Mutations in a minibinder against the flagellar assembly factor FliW

The target was FliW from unclassified Candidatus Rokubacteria, possibly a single domain of the protein: MTTVSASQLVYRSPKLGDVPYAPDDVLRFPQGLPGFERLREFLLVTRDECAPFIFLASLEDPTVALPLLPLPAAALHLEAPSAALVPLGETRAATVGYYAVVTIGPGAREITVNLRAPVVVNLDTRRGCQVILPDETLPLAAPLRV

The starting design was a helical minibinder of 90 residues: MSKLLKKAKRLAKQALKEIEEAKKSSEPVAPLLAAYVKYTMLEDIYEKLEDDEEEQKIVEEYLEELEEKLDKVVDKKYEEKLEKFVKFFS

Co-folded model of the target and the binder:
């Protein structure tokens, strides 16, 4: 006899509401993020009305949710150095996502994305980190409103 | 310097292609961002060419064309997506 229990966990956020998830949905950031070094476990949360923007939501502090923009890394020629990706595990045959952190300025007049220091996620190992890219021409605050 | 101008020409062509992609796309943010990044790279090249007025003028023409086309593609649809995101996150 085997009992199958529903292992549906729920993330509860003031901004994002209740989000059911499975343990395998959890992304681990072994080094945390700059400014949030103690937060190590996150979810990627999507909302249809906010596409293509997504949210990196902390399971450890539900008030922390970073808006992200998924990046077409090949089209932007983004490639993190191999040494920077070591915390993510094997990446050669893996699906690796690049995400720009979005900043919304005062009064919501300026919206910028950080193309120089993307969040990089190995979707097969479900590990992530924020990486500074070597291309010095990539902007830290690229505007989405011109 | 021919090397910087060759890079600028390549970037301008790629950005124009990305602007055309954005016009056709149901998800225009990604190609518009890619074009804008190339625009900022062209601004950097423009400044690096400060001692070569002829090449600097050529890059300036690339920048003017891209700016004009970006203004035309950045339209109500794109602005609407940004407003929805801002309202949701605010």
């Amino acid at each position: 006899m085997t009992t199958v229990s529903a292992s549906q966990l729920v993330y509860r956020s003031p901004k994002l509401g209740d989000v059911p998830y499975a343990p395998d949905d959890v992304l681990r950031f072994p080094q945390g993020l700059p400014g949030f070094e103690r937060l190590r476990e996150f979810l990627l949360v999507t909302r249809d009305e906010c596409a293509p923007f997504i949210f990196l939501a902390s399971l450890e502090d539900p008030t922390v949710a970073l808006p992200l923009l998924p990046l077409p890394a090949a089209a932007l020629h983004l490639e993190a150095p191999s040494a920077a990706l070591v915390p993510l595990g094997e990446t050669r045959a893996a699906t690796v996502g690049y995400y720009a952190v979005v900043t919304i300025g005062p009064g919501a007049r300026e919206i910028t994305v950080n193309l120089r220091a993307p969040v990089v996620v190995n979707l097969d190992t479900r590990r992530g980190c924020q990486v500074i890219l070597p291309d010095e021409t990539l902007p830290l605050a690229a505007p989405l409103r011109v | 310097m021919s090397k910087l101008l060759k890079k600028a020409k390549r970037l301008a062509k790629q950005a124009l292609k990305e602007i055309e992609e954005a016009k056709k796309s149901s998800e225009p943010v990604a190609p518009l961002l890619a074009a804008y990044v190339k625009y900022t790279m062209l601004e950097d090249i423009y400044e690096k060419l400060e001692d070569d007025e002829e090449e600097q003028k050529i890059v300036e023409e690339y920048l003017e064309e891209l700016e004009e086309k970006l203004d035309k593609v950045v339209d109500k649809k794109y602005e609407e997506k940004l407003e929805k995101f801002v309202k949701f996150f605010s």

The site combined a hydrophobic surface around target F53, F55, P67, I104 and I111 with target L115 and the C-terminal loop. In the starting design, L82, F85, V86, F88 and F89 of binder helix 4 covered that surface, while L33, Y36 and V37 of helix 2 met target L144, P143 and L115, respectively. All structures and binding effects here are a prediction model's plausible estimates, and none was measured. Each candidate was made from, and compared with, the best design so far, called the parent sequence.

1. L33F/F88V underperformed the starting design in silico. Binder L33 had rested against target L144, and binder F88 among target L16, R47, C50 and F55. The candidate could not be placed reliably, and the two mutations' effects could not be separated.

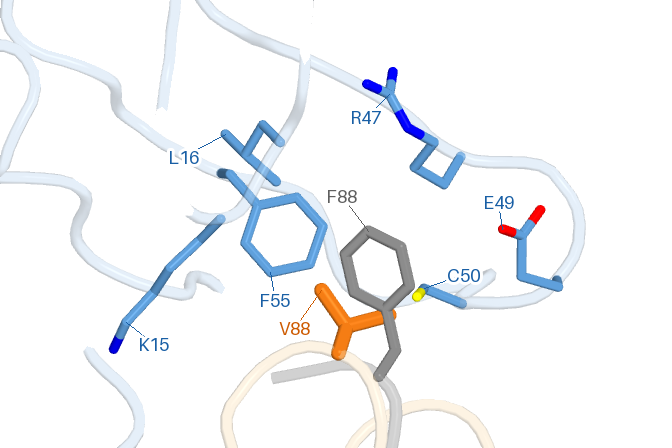
F88V near target L16, R47, C50 and F55, with the old side chain gray, the new one orange and target residues blue. These views use one predicted model apiece and draw its polar contacts as dashes; some don't hold up in repeat predictions, and the text doesn't count them.

2. V37E/F88L was predicted to bind far worse. It put a charge where binder V37 had met target L115 and removed the aromatic ring at binder position 88. Either could have spoiled hydrophobic packing, but there was no trustworthy pose to inspect.

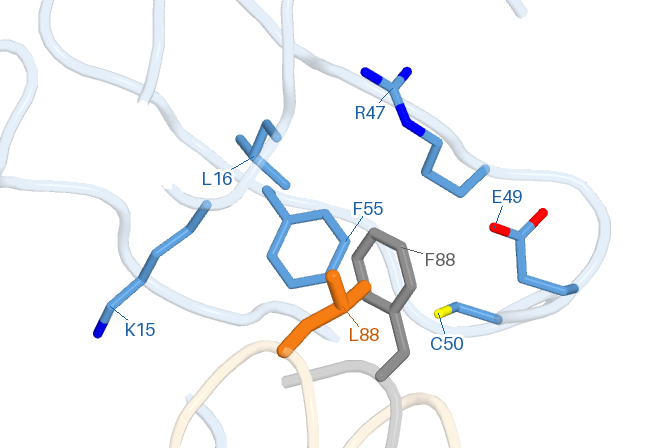
F88L beside target L16, R47, C50 and F55.

3. With F88D alone, predicted affinity fell sharply, and the binding mode was again uncertain. A short, charged aspartate was presumably a poor substitute for a ring lying against target L16, C50 and F55.

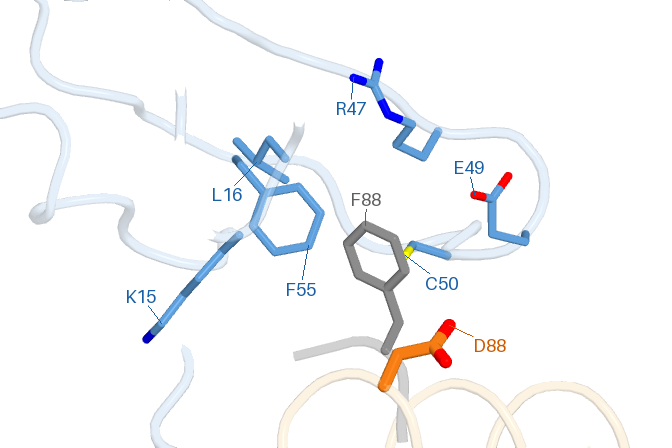
F88D with target L16, R47, C50 and F55.

4. F89N was predicted to bind worse. Binder F89 had lain against target F55, P67 and I104, with a backbone hydrogen bond to target K15. No dependable pose emerged, probably because a small polar amide could not cover that nonpolar patch.

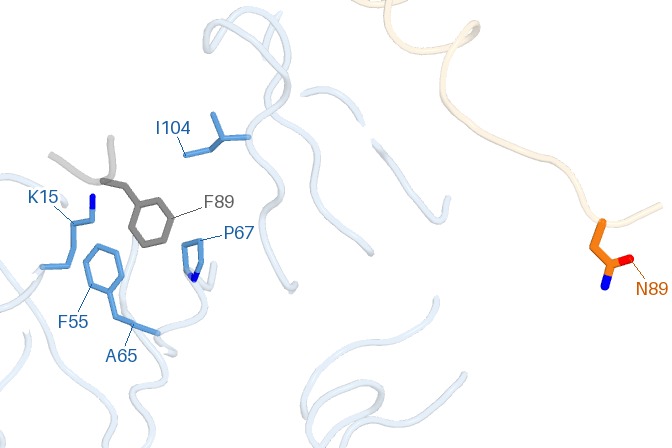
F89N, laid onto the earlier design's pose, near target K15, F55, P67 and I104.

5. M41I outperformed the starting design in silico by a wide margin and became the parent sequence. The methionine, in helix 2, had made no consistent target contact, whereas isoleucine nestled against target L115, T137 and L138. Its stiffer, branched side chain may have suited that spot. Elsewhere, binder V29 left target P52, but binder R10 gained a hydrogen bond to the target A75 backbone, and binder L33 and K48 reached target F53 and E136, respectively.

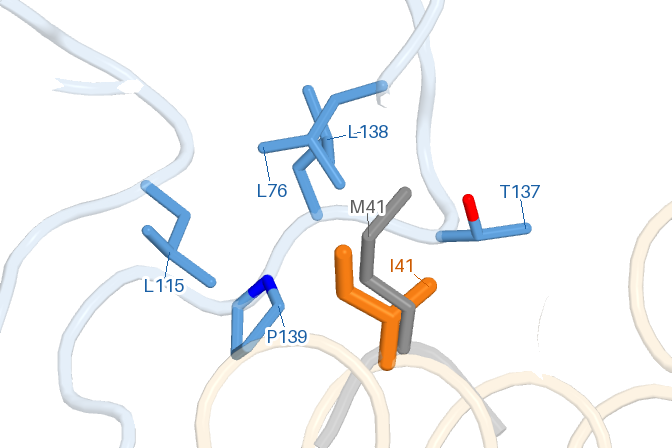
M41I, with the old binder laid onto the new pose, near target L115, T137 and L138.

6. I41F/S90A lowered predicted affinity greatly. Binder F41 kept target T137 but lost L115 and L138, while the binder's terminal residue 90 only grazed the target in either form. The pose shifted, breaking the links from binder K7 to target D135 and T137 and from binder R10 to target A75. Position 41 seemed the likelier cause, though it was not isolated.

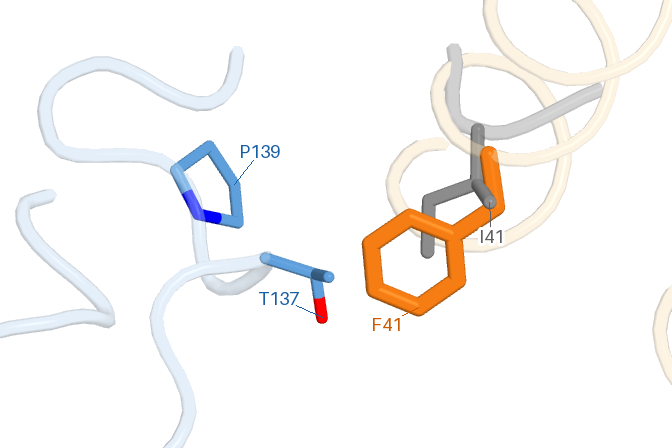
I41F, with the old binder laid onto the new pose, beside target T137 and P139.

7. E27N underperformed badly in silico. Neither residue at this binder loop position held a target contact, so nothing local explained the result. Farther away, binder R10 and K81 lost hydrogen bonds to the target backbone, and binder L33 came off target F53.

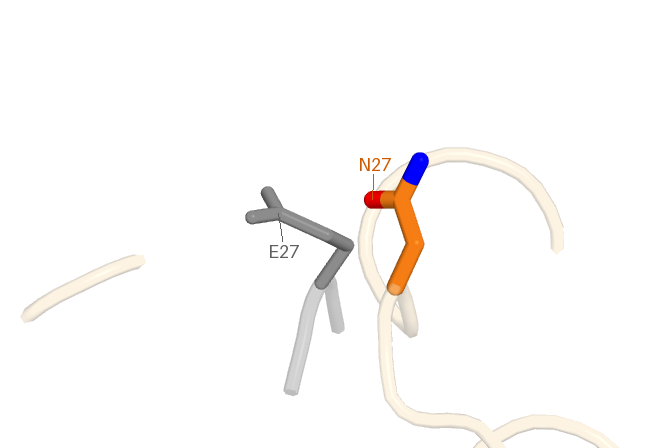
E27N, with no target residue close enough to be drawn.

8. For Q14K, predicted affinity fell steeply. In helix 1, the lysine leaned on target A75, which the glutamine had only brushed, but binder I41 lost target T137. That loss may have outweighed the gain, although the size of the drop was hard to explain.

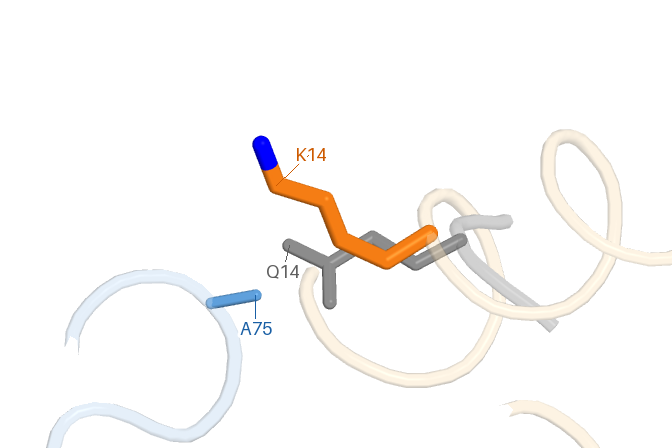
Q14K next to target A75.

9. D44E was predicted to bind far better and joined M41I in the parent sequence. The aspartate in helix 2 had touched target T137, and the glutamate reached both T137 and P139. With the charge unchanged, the extra methylene was the likely advantage. Binder L82 also gained target R145, while binder K48 and K81 lost hydrogen bonds to the target backbone.

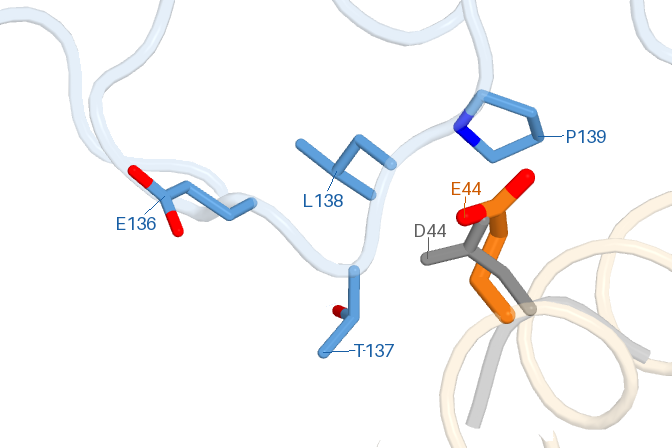
D44E alongside target E136, T137, L138 and P139.

10. V29I left predicted affinity about level and was not kept. The valine in helix 2 had skimmed target P52, and isoleucine did no more than skim A51 and P52. The position was probably too peripheral for an added carbon to matter.

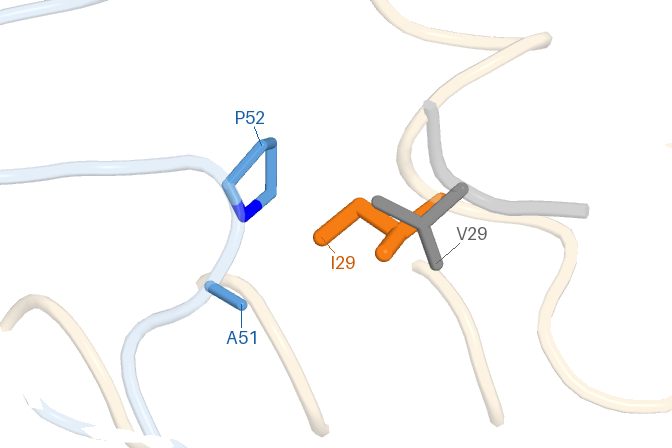
V29I near target A51 and P52.

11. With T40A/V86A, predicted affinity rose, and both mutations entered the parent sequence. Binder residue 40 still met target A142, and binder residue 86 still met target I104, A108 and I111. Binder L82 and F85 even lost target I111 and V102, respectively. The contacts did not explain the gain, and neither alanine could be credited alone.

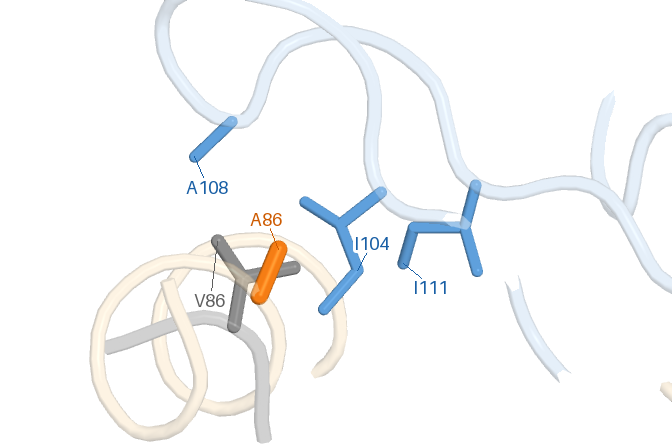
V86A among target I104, A108 and I111.

12. R10H/F85L performed much like the parent sequence in silico and was set aside. Histidine gave up the arginine's hydrogen bonds to target A75 and H77, and leucine kept target F53 and F55 but not C50. New contacts, from binder V37 to target L76 and binder K81 to target C50 and A51, may have compensated.

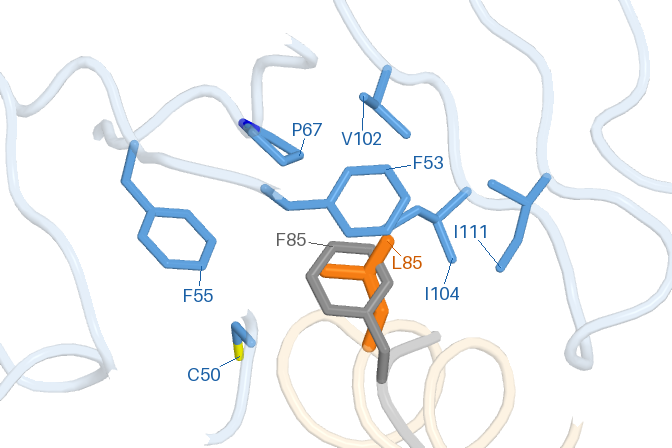
F85L with target C50, F53, F55 and their neighbours.

13. I41L was predicted to bind worse. Leucine retained target L115 and L138 but traded T137 for P139. Since the two side chains are equal in size and similarly hydrophobic, the position of the branch apparently mattered.

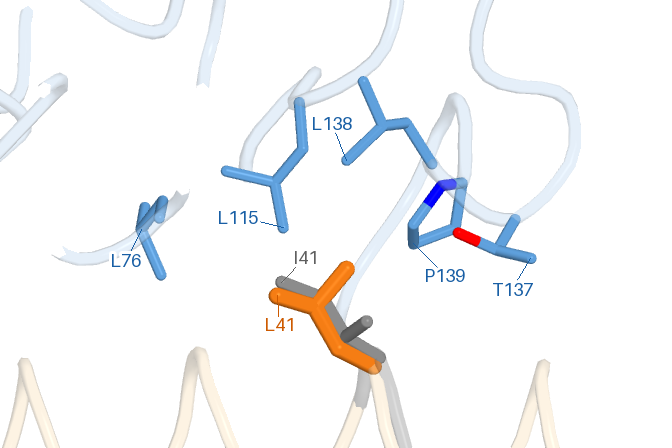
I41L near target L115, T137, L138 and P139.

14. L82S brought a large fall in predicted affinity. The leucine in helix 4 had sat against target F53, and the serine candidate could not be positioned with confidence. A small hydroxyl side chain presumably left that aromatic ring poorly covered.

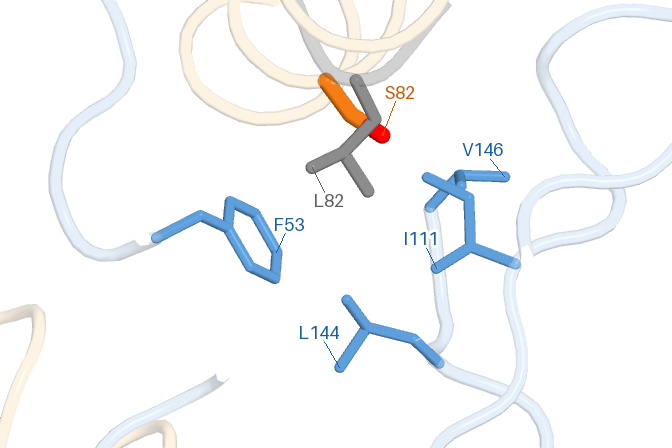
L82S beside target F53, I111, L144 and V146.

15. I41W/F89M was predicted to bind about as well as the parent sequence, which stayed unchanged. Tryptophan lost target L115 but kept T137 and L138, added L76, L78 and P139, and hydrogen-bonded to T137. Methionine preserved most contacts of binder F89. Bulk at position 41 thus seemed acceptable, at least in this pairing, perhaps because tryptophan, like isoleucine, held both target T137 and L138.

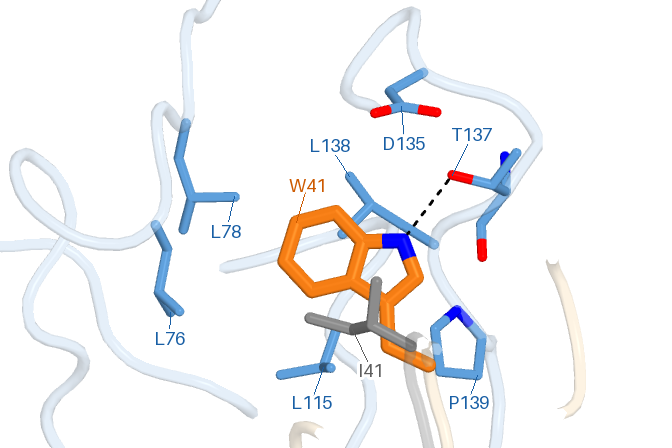
I41W among target L76, L78, L115, T137, L138 and P139.

16. V37I/A86S made no appreciable difference in silico and was not carried forward. Isoleucine kept target L115 and added L76, while serine lost target I104 but hydrogen-bonded to the A108 backbone. These modest changes may each have been neutral, or may have cancelled.

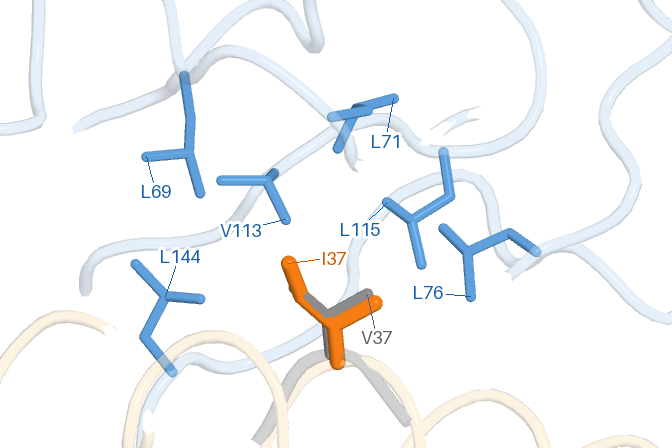
V37I with target L76, L115 and surrounding residues.

17. Y78N was predicted to bind far worse. The tyrosine in helix 4 had hydrogen-bonded to the backbone of target L144, whereas asparagine, presumably too short, found no lasting partner. Other contacts rearranged too: binder R10 lost target A75 and H77, and binder L33 exchanged target P52 for L69 and P72.

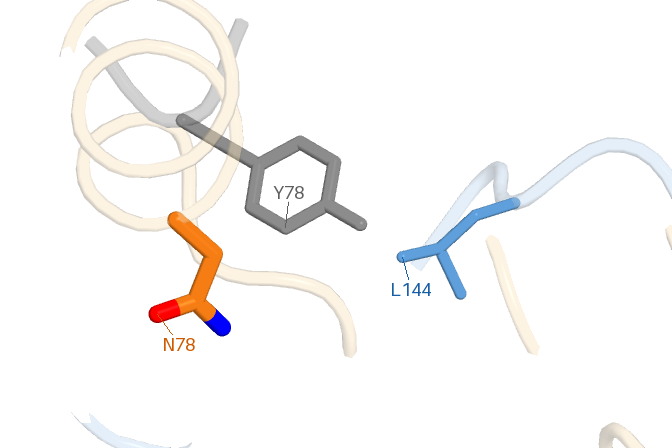
Y78N near target L144.

18. After L4A, predicted affinity was essentially unchanged, and the parent sequence stood. The leucine in helix 1 had only a glancing contact with target T137, so alanine probably gave up little in losing it.

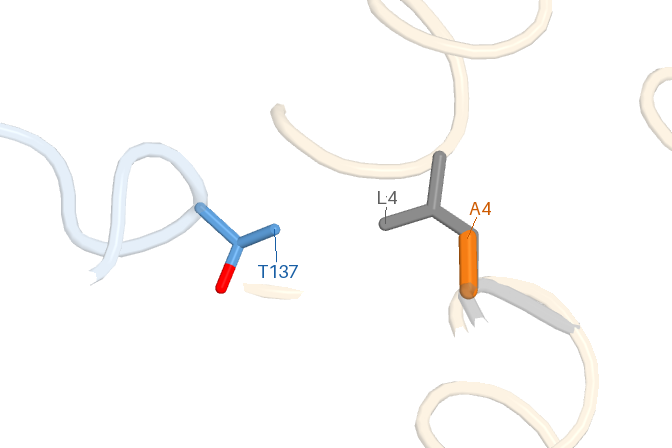
L4A near target T137.

19. A40F/Y78A underperformed heavily in silico. Phenylalanine extended from target A142 to P143 and L144, but alanine lost the tyrosine's hydrogen bond, and binder R10 again let go of target A75 and H77. The resemblance to Y78N pointed to the missing tyrosine, although the bulk at position 40 could have contributed.

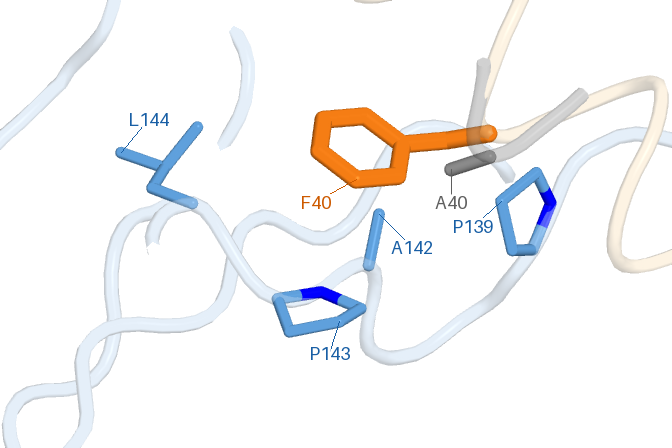
A40F beside target P139, A142, P143 and L144.

The best design overall was candidate 11, which carried T40A/M41I/D44E/V86A, had a confidently modelled interface and was predicted to bind far better than the start: MSKLLKKAKRLAKQALKEIEEAKKSSEPVAPLLAAYVKYAILEEIYEKLEDDEEEQKIVEEYLEELEEKLDKVVDKKYEEKLEKFAKFFS

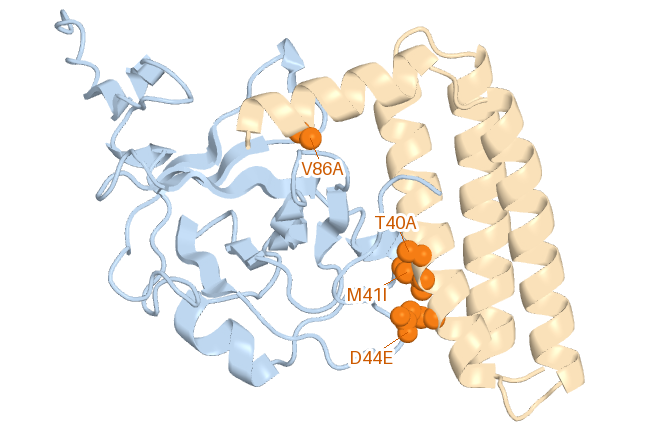
The whole final complex, with the target pale blue, the binder pale orange and the side chains that differ from the start as orange spheres.

The predictions favored a binder that covered FliW's hydrophobic surface with helix 4 and held its C-terminal loop with helix 2. On helix 4, they favored sizeable nonpolar side chains at binder positions 82, 85, 88 and 89, together with Y78 to reach the target L144 backbone. Leucine at 85 and methionine at 89 were tolerated in double mutants, whereas every candidate that replaced F88 or Y78 underperformed.

On helix 2, the clearest preferences were isoleucine at 41, touching both target T137 and L138, and glutamate at 44, long enough to reach target P139. Alanines at binder positions 40 and 86 were favored as a pair, and valine or isoleucine suited position 37. The predictions argued against small polar or charged residues at binder positions 82, 88 and 89, and against methionine, leucine and possibly phenylalanine at 41. They also disfavored Q14K and E27N, so a position with little or no target contact was not necessarily free to change.